Mutations in a minibinder against a FimD/PapC C-terminal domain

The site on the FimD/PapC C-terminal domain-containing protein of Vitreoscilla massiliensis posed a mixed chemical problem. A binder had to satisfy the backbone hydrogen-bonding groups of an exposed strand, cover aromatic and aliphatic side chains, and accommodate the charged residues beside them.

Target sequence: MAPYSGAAVKVKFETKRGYPVLISLAPEVSLPLGAEVLDENNEVVGMVGQGNQLYVRVSKVQGVLRIANAACKIVYDISDVSEQDQLIRLRGVCRNEEA

Starting sequence of the 94-residue minibinder: HLKKIKEFVFILFKQSEKNPGIFIAIFKVVYRDDKGIVTVTPTIELLNKNGNVDLSDISDEDVERKVREGARIALRELLKKGYSISEDFKKSLN

Here is the predicted structure of the unmutated complex.
């Protein structure tokens, strides 16, 4: 049968240490799907996923995130939950500041 | 001693900008080892069976099938790399 019916063409498994965080934004916020999320050092730490959610991996327990090509900054603090073995789920507020 | 997966979540499904005949499923996988929390980001490129069919012309049901196919592929490769899964992860695929 067709070699592609249940097969991937390519697979990549990027592995990074750090705190995995899912930040949910208000439904009114409109962000480009797949946009990069940047930390204070302008390093890419994640991306915008389905449903106005940010999937990031951060190395610090608090900081500021920015969305590439969008006027959105998010302050986060995971000090209380950083020792979890699971995805850390937060609600975030997208500040209406220009990038 | 095995890498026990604690989270396996779907992030997004999109059409490749460089190769319109390829769909991309992206997931996030979390485990902890003796040095801390580790995040793996499986990126699975899947063949668009009908060539360059635009993602907007594909039914939600077909997208869901592709996402599940991507998740199964990612899991299979992770198991080959020495990861293990929890019962909760299996249910999150549905």
């Amino acid at each position: 049968m067709a070699p592609y019916s249940g097969a991937a063409v390519k697979v990549k498994f990027e592995t990074k240490r750090g705190y995995p965080v899912l930040i949910s934004l208000a439904p009114e916020v409109s962000l480009p799907l797949g946009a990069e999320v940047l930390d204070e050092n302008n390093e890419v730490v994640g991306m915008v996923g389905q449903g106005n959610q940010l999937y990031v991996r951060v190395s610090k327990v608090q900081g500021v995130l920015r969305i590439a090509n969008a006027a959105c900054k998010i302050v986060y603090d995971i000090s209380d939950v950083s020792e979890q073995d699971q995805l850390i789920r937060l609600r975030g507020v997208c500040r209406n500041e220009e990038a | 001693h095995l890498k026990k997966i604690k989270e396996f979540v779907f992030i997004l499904f999109k059409q490749s900008e460089k190769n319109p005949g390829i769909f991309i499923a992206i997931f996030k996988v979390v485990y902890r080892d003796d040095k801390g929390i580790v995040t793996v980001t499986p990126t699975i490129e899947l063949l668009n069976k009908n060539g360059n069919v635009d993602l907007s012309d594909i039914s939600d049901e077909d997208v869901e099938r592709k996402v599940r196919e991507g998740a199964r592929i990612a899991l299979r490769e992770l198991l080959k790399k020495g990861y293990s899964i929890s019962e909760d992860f299996k249910k999150s695929l549905n």

In the starting model, the binder's third strand paired with the target backbone from V9 to G18, and its helix lay against target A8 and F13. Its first and second strands faced target P20, M47, Y55 and the loop around D85. All structures and outcomes were computed, not measured, with each effect inferred from a predicted interface. Each design was made from, and compared with, the best one so far, called the working design.

Design 1. The mutations were E to I at position 7, R to P at 32 and A to F at 74. Binder E7 had formed a salt bridge with target R89, binder R32 another with target D85, and binder A74 had grazed target F13. The binder was predicted to be far looser than the working design. No reliable pose emerged. Proline lacks a backbone NH and may have disturbed the second strand, but its effect could not be separated from the others.

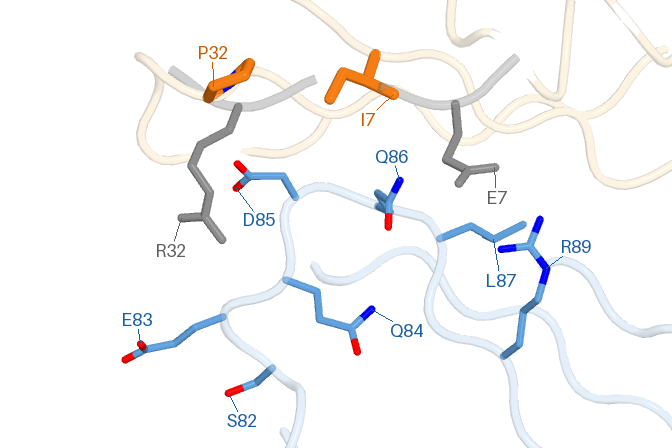
R to P at 32 and E to I at 7 are laid onto the earlier pose near target D85, L87 and R89, with old side chains gray, new ones orange and target residues blue. These views use one predicted model apiece and draw its polar contacts as dashes; only those that persist from model to model count as bonds in the text.

Design 2. R to L at position 32 was combined with I to V at 73. Besides its salt bridge, the arginine had hydrogen-bonded to the backbone of target E83 and Q84, while the isoleucine had rested on target A8. By prediction, this variant may well have bound much less tightly. Its placement was uncertain, but leucine could not have supplied the arginine's polar contacts, a plausible cost.

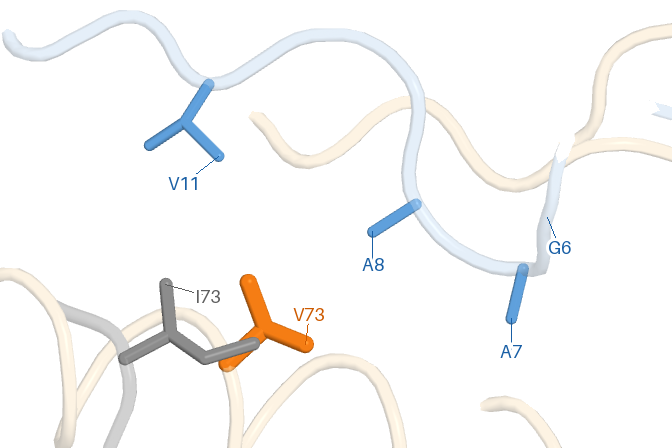
I to V at 73 is shown with target A7, A8 and V11.

Design 3. This design changed L to K at position 12, V to H at 38 and E to G at 69. The leucine had covered target L33 and G49, the valine had met target R17, and the glutamate had skimmed target Y4, S5 and A7. The computed effect was a far looser hold on the target. The complex was too uncertain to inspect. A charge beside target L33, or a flexible glycine in the helix, may have contributed.

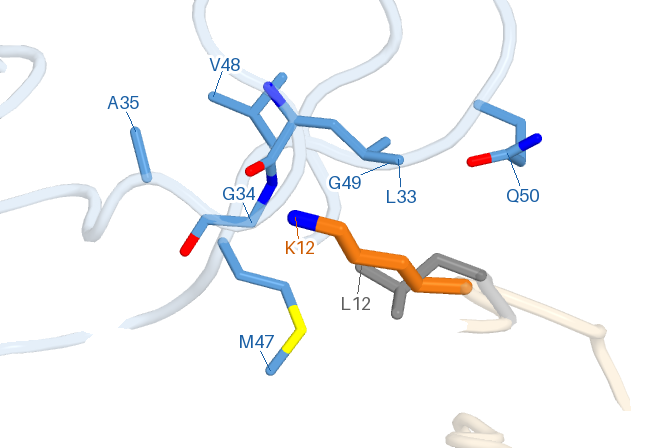
L to K at 12 is laid onto the earlier pose near target L33, M47 and G49.

Design 4. R became Y at position 32, G became A at 36 and E became D at 77. The old residues had, respectively, paired with target D85, brushed target R17 and lain against target F13. Binding was expected to be much weaker than in the working design. No dependable structure resulted. Every replacement of binder R32 had now accompanied a large loss, suggesting a role for the arginine, although none was tested alone.

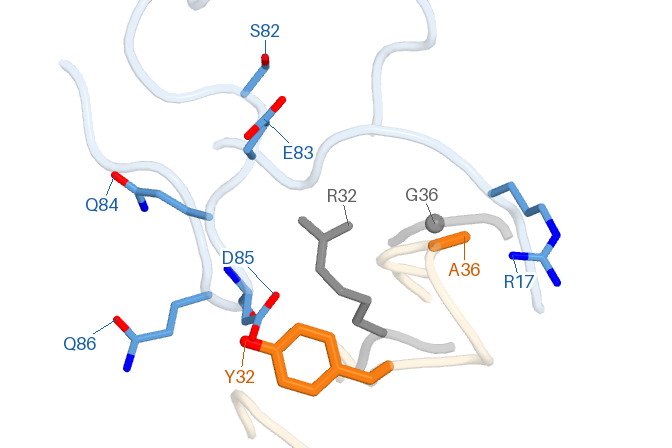
R to Y at 32 and G to A at 36 are laid onto the earlier pose near target R17 and D85.

Design 5. The mutations were I to Y at position 26 and V to Q at 38, where the original side chains had contacted target M47 and R17, respectively. The modelled variant may well have bound far less tightly. Its contacts could not be assigned. Both mutations exchanged β-branched residues, which suit strands, for larger and more polar ones, and tyrosine may have crowded target M47.

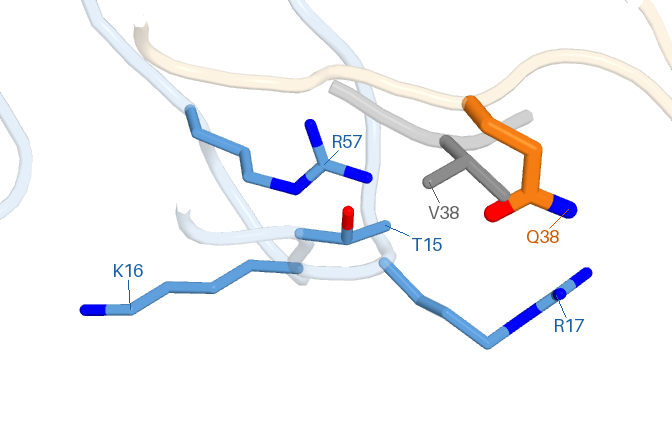
V to Q at 38 is shown with target T15, K16, R17 and R57.

Design 6. V to L at position 40 came with E to Q at 45 and E to D at 77. Binder V40 had touched target F13 and T15, binder E45 target V9 and K10, and binder E77 target F13. The predicted hold was much looser, so the starting sequence remained the working design. No trustworthy pose was found. These conservative mutations may have altered the fit around target F13 and removed an attraction to target K10.

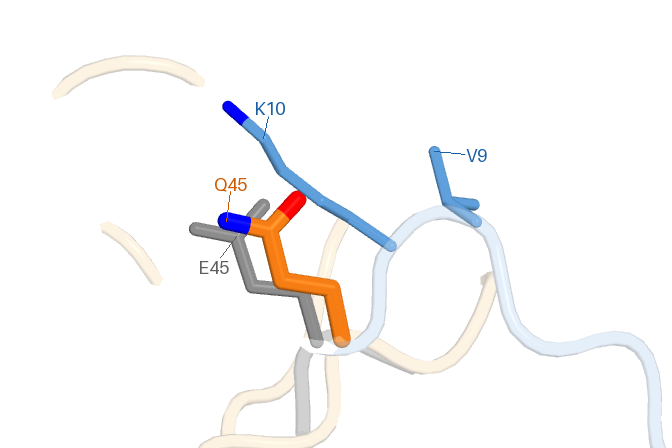
E to Q at 45 is shown with target V9 and K10.

Design 7. In the third strand, P became I at position 42 and L became M at 47. The proline had lain against target F13, and the leucine had scarcely reached target V9. The binder was predicted to be tighter, and both mutations entered the working design. Binder I42 kept the contact with target F13, while binder M47 settled against target A7 and V9. Isoleucine probably suited the paired strand better than proline, and methionine offered more reach; either could have produced the gain.

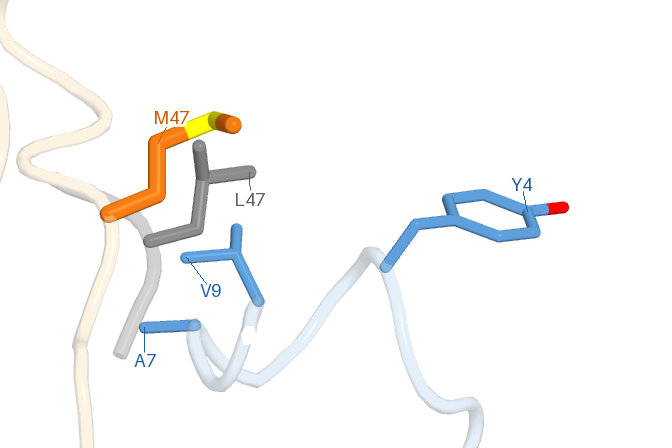
L to M at 47 is shown with target Y4, A7 and V9.

Design 8. The mutations were L to E at position 12, I to L at 37 and L to F at 46. The first site had contacted target L33 and G49, the second target P20 and the third target A8. On the computed evidence, this variant may well have bound much less tightly. It could not be placed reliably. As in design 3, a charge had replaced binder L12, consistent with a preference for a nonpolar side chain beside target L33.

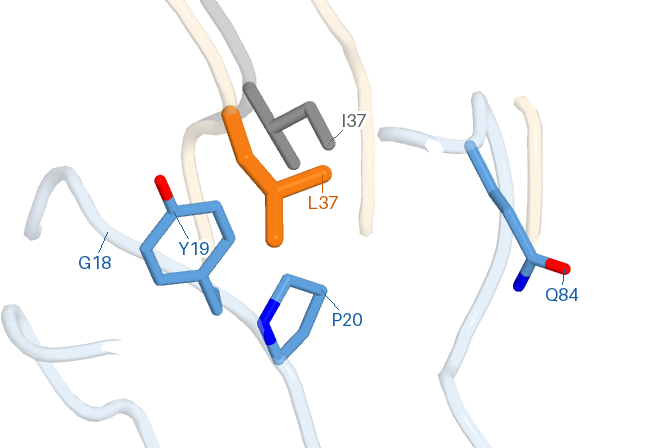
I to L at 37 is laid onto the earlier pose near target G18, Y19 and P20.

Design 9. This design changed I to A at position 26, K to F at 28 and V to G at 38. These residues had rested on target M47, Y55 and R17, respectively. The predicted hold was tighter, and all three mutations were carried forward. Binder F28 spread across target P20, Y55, V56 and L87, whereas binder A26 and G38 made only marginal contact. Elsewhere, binder V30 reached target L87 and binder K14 hydrogen-bonded to the backbone of target L33, although binder R32 lost its bond to target Q84. An aromatic ring plausibly suited this hydrophobic patch better than lysine, with alanine perhaps making room, but no variant isolated either effect.

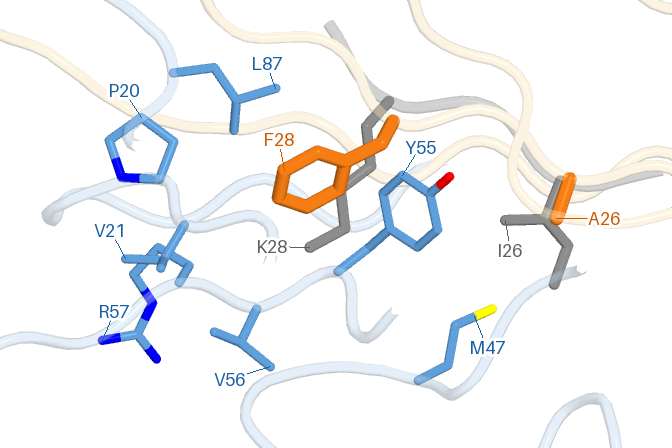
K to F at 28 and I to A at 26 are shown with target P20, M47, Y55, V56 and L87.

Design 10. V became L at position 9, F became L at 13 and S became D at 16. The valine had touched target Y55, the phenylalanine's backbone had hydrogen-bonded to target Q50, and the serine had lacked a steady partner. Predicted binding was about on par with the working design, which was retained. Both contacts persisted. Binder I73 gained contact with target A8, but binder F28 left target L87, and the salt bridges from binder K6 and E7 to target D85 and R89 disappeared. Those bridges therefore seemed dispensable.

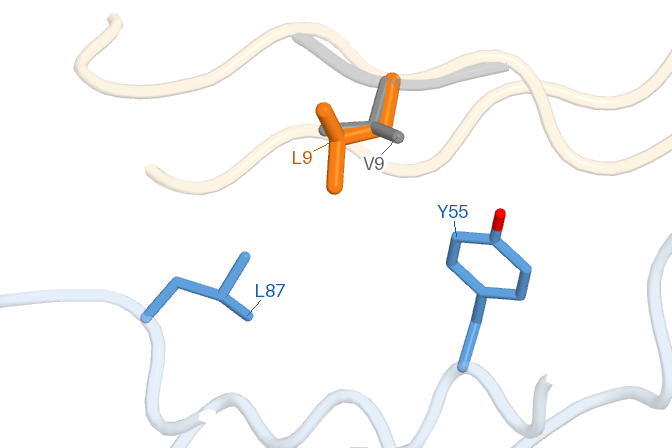
V to L at 9 is shown with target Y55 and L87.

Design 11. The mutations were Y to S at position 31, K to W at 35 and T to D at 39. The tyrosine had covered target T15 and R17, and the lysine had grazed target R17. The threonine had paired with the backbone of target K16 and touched target P20 and R57. As modelled, the variant may well have bound far less tightly. Binder S31 and W35 found no stable partner, and binder D39 kept only target R57. Backbone bonds from binder G36 and I37 to target R17 and G18 also vanished, suggesting that this end of the strand pairing had frayed.

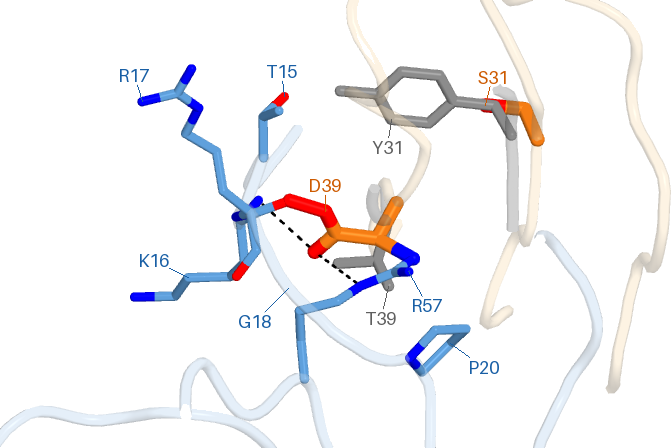
T to D at 39 and Y to S at 31 are shown with target T15, K16, R17, P20 and R57.

Design 12. A to L at position 26 accompanied I to V at 42 and E to R at 45. The alanine had just reached target M47, the isoleucine had met target F13, and the glutamate had paired with target V9 and K10. The expected effect was a looser hold. Binder L26 engaged target M47, and binder V42 and R45 kept their predecessors' contacts. However, binder F28 lost target V56, binder Y31 lost target T15, and binder K14 lost its bond to target L33. Bulk at 26 may have shifted the neighbouring ring, and arginine may have been repelled by target K10.

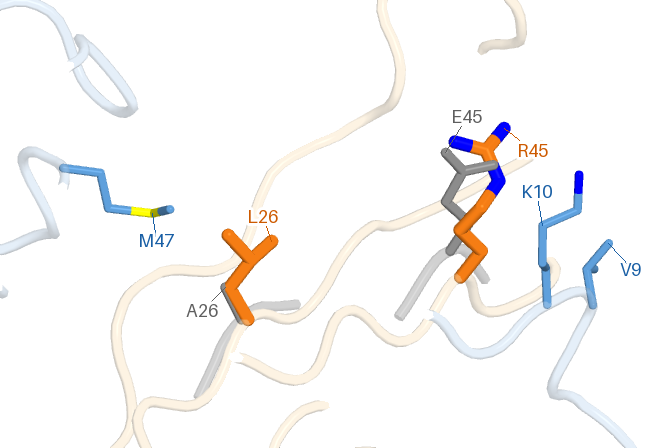
E to R at 45 and A to L at 26 are shown with target V9, K10 and M47.

Design 13. This design changed E to W at position 7, I to F at 11 and E to V at 45. Binder E7 had contacted target L87 and R89, binder I11 target M47, Q50 and Y55, and binder E45 target V9 and K10. The binder was computed to be far looser than the working design. No credible pose was obtained. The larger rings may not have fitted, and an acid beside target K10 had again been removed.

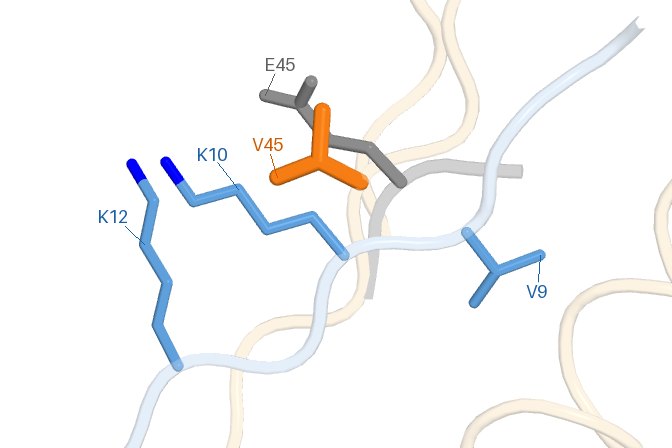
E to V at 45 is shown with target V9, K10 and K12.

Design 14. F became Q at position 13, I became F at 44 and K became Y at 81. The old residues had, respectively, hydrogen-bonded to target Q50 through the backbone, covered target V11 and touched target F13. By prediction, this variant may well have bound much less tightly. Binder Q13 lost the hydrogen bond, but binder F44 contacted target A8 and V11, and binder Y81 stayed on target F13. These contacts did not readily explain so large a loss.

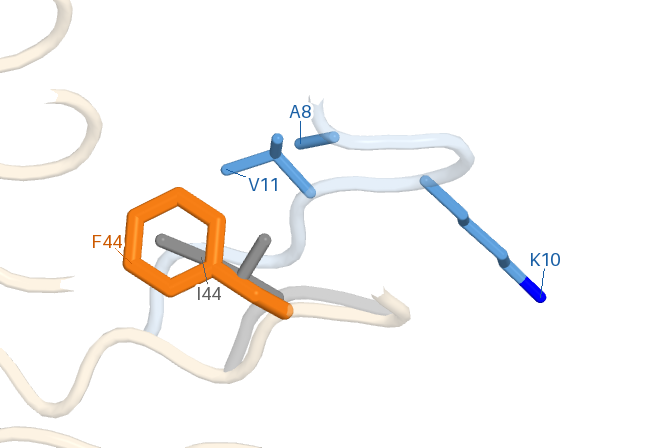
I to F at 44 is shown with target A8, K10 and V11.

Design 15. The mutations were E to L at position 7, K to D at 35 and I back to P at 42. The glutamate had engaged target L87 and R89, the lysine had brushed target R17, and the isoleucine had rested on target F13. The modelled hold was far looser. Binder L7 kept only target L87, binder D35 formed no salt bridge with target R17, and binder P42 still met target F13. The backbones of binder F10 and F13 lost their bonds to target Y55 and Q50. Since design 10 had tolerated losing the bridge to target R89, the restored proline and weakened first-strand bonding were likelier causes.

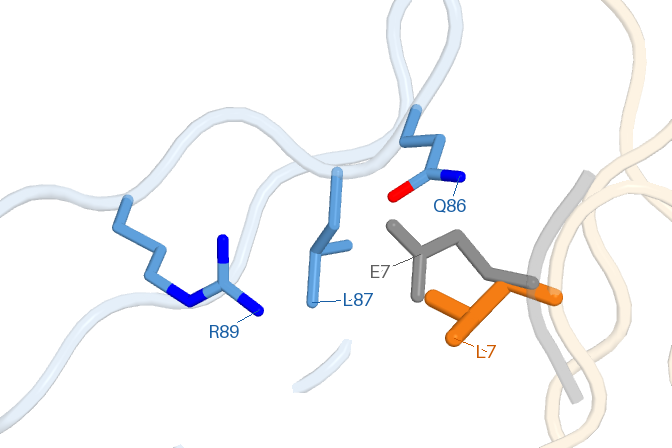
E to L at 7 is shown with target Q86, L87 and R89.

Design 16. V to L at position 9 was combined with K to E at 35 and V to I at 63. Binder V9 had touched target Y55, binder K35 had grazed target R17, and binder V63 had made no lasting contact. The binder was predicted to be tighter, and all three mutations were kept. Binder E35 formed a salt bridge with target R17, binder L9 stayed on target Y55, and binder I63 remained without a partner. The contacts lost in design 10 were lost again. Because leucine at 9 had brought no net gain there, the charge reversal was the likeliest contributor, though an internal effect at 63 was not excluded. Glutamate may have reached where the shorter aspartate of design 15 had not, but the accompanying mutations differed.

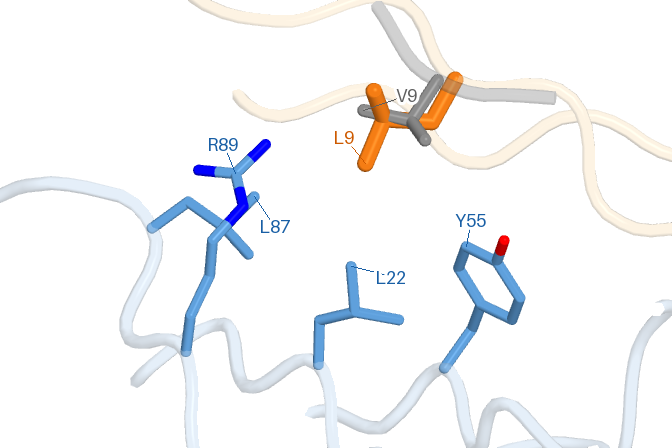
V to L at 9 is shown with target L22, Y55, L87 and R89.

Design 16 was the best overall, with a confidently modelled interface and predicted binding far better than at the start. Its sequence was: HLKKIKEFLFILFKQSEKNPGIFIAAFFVVYRDDEGIGTVTITIELMNKNGNVDLSDISDEDIERKVREGARIALRELLKKGYSISEDFKKSLN

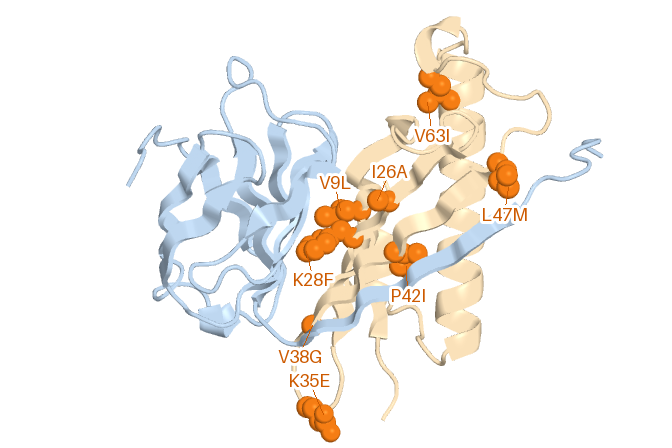
The final complex is shown with the target pale blue, the binder pale orange and side chains that differ from the start as orange spheres.

The predictions favored a binder whose third strand paired with the target backbone from K10 to G18, through binder positions 37, 39, 41, 43 and 45. They favored β-branched nonpolar side chains at binder positions 40, 42 and 44 over target F13 and V11, with helix positions 77, 78 and 81 also covering target F13. On the neighbouring hydrophobic surface, they favored an aromatic residue at binder position 28 beside a small one at 26, and aliphatic residues at 9, 11 and 12 against target Y55, M47 and L33. The preferred charges were complementary: binder R32 at target D85, binder D33 and E35 at target R17, and binder E45 beside target K10. Less favored designs carried proline in the strands, a charge at 12, larger residues at 11, 26 or 44, no acid at 45, or replacements of binder Y31, R32 or T39. Because every design combined mutations, these preferences remained inferences from predicted binding.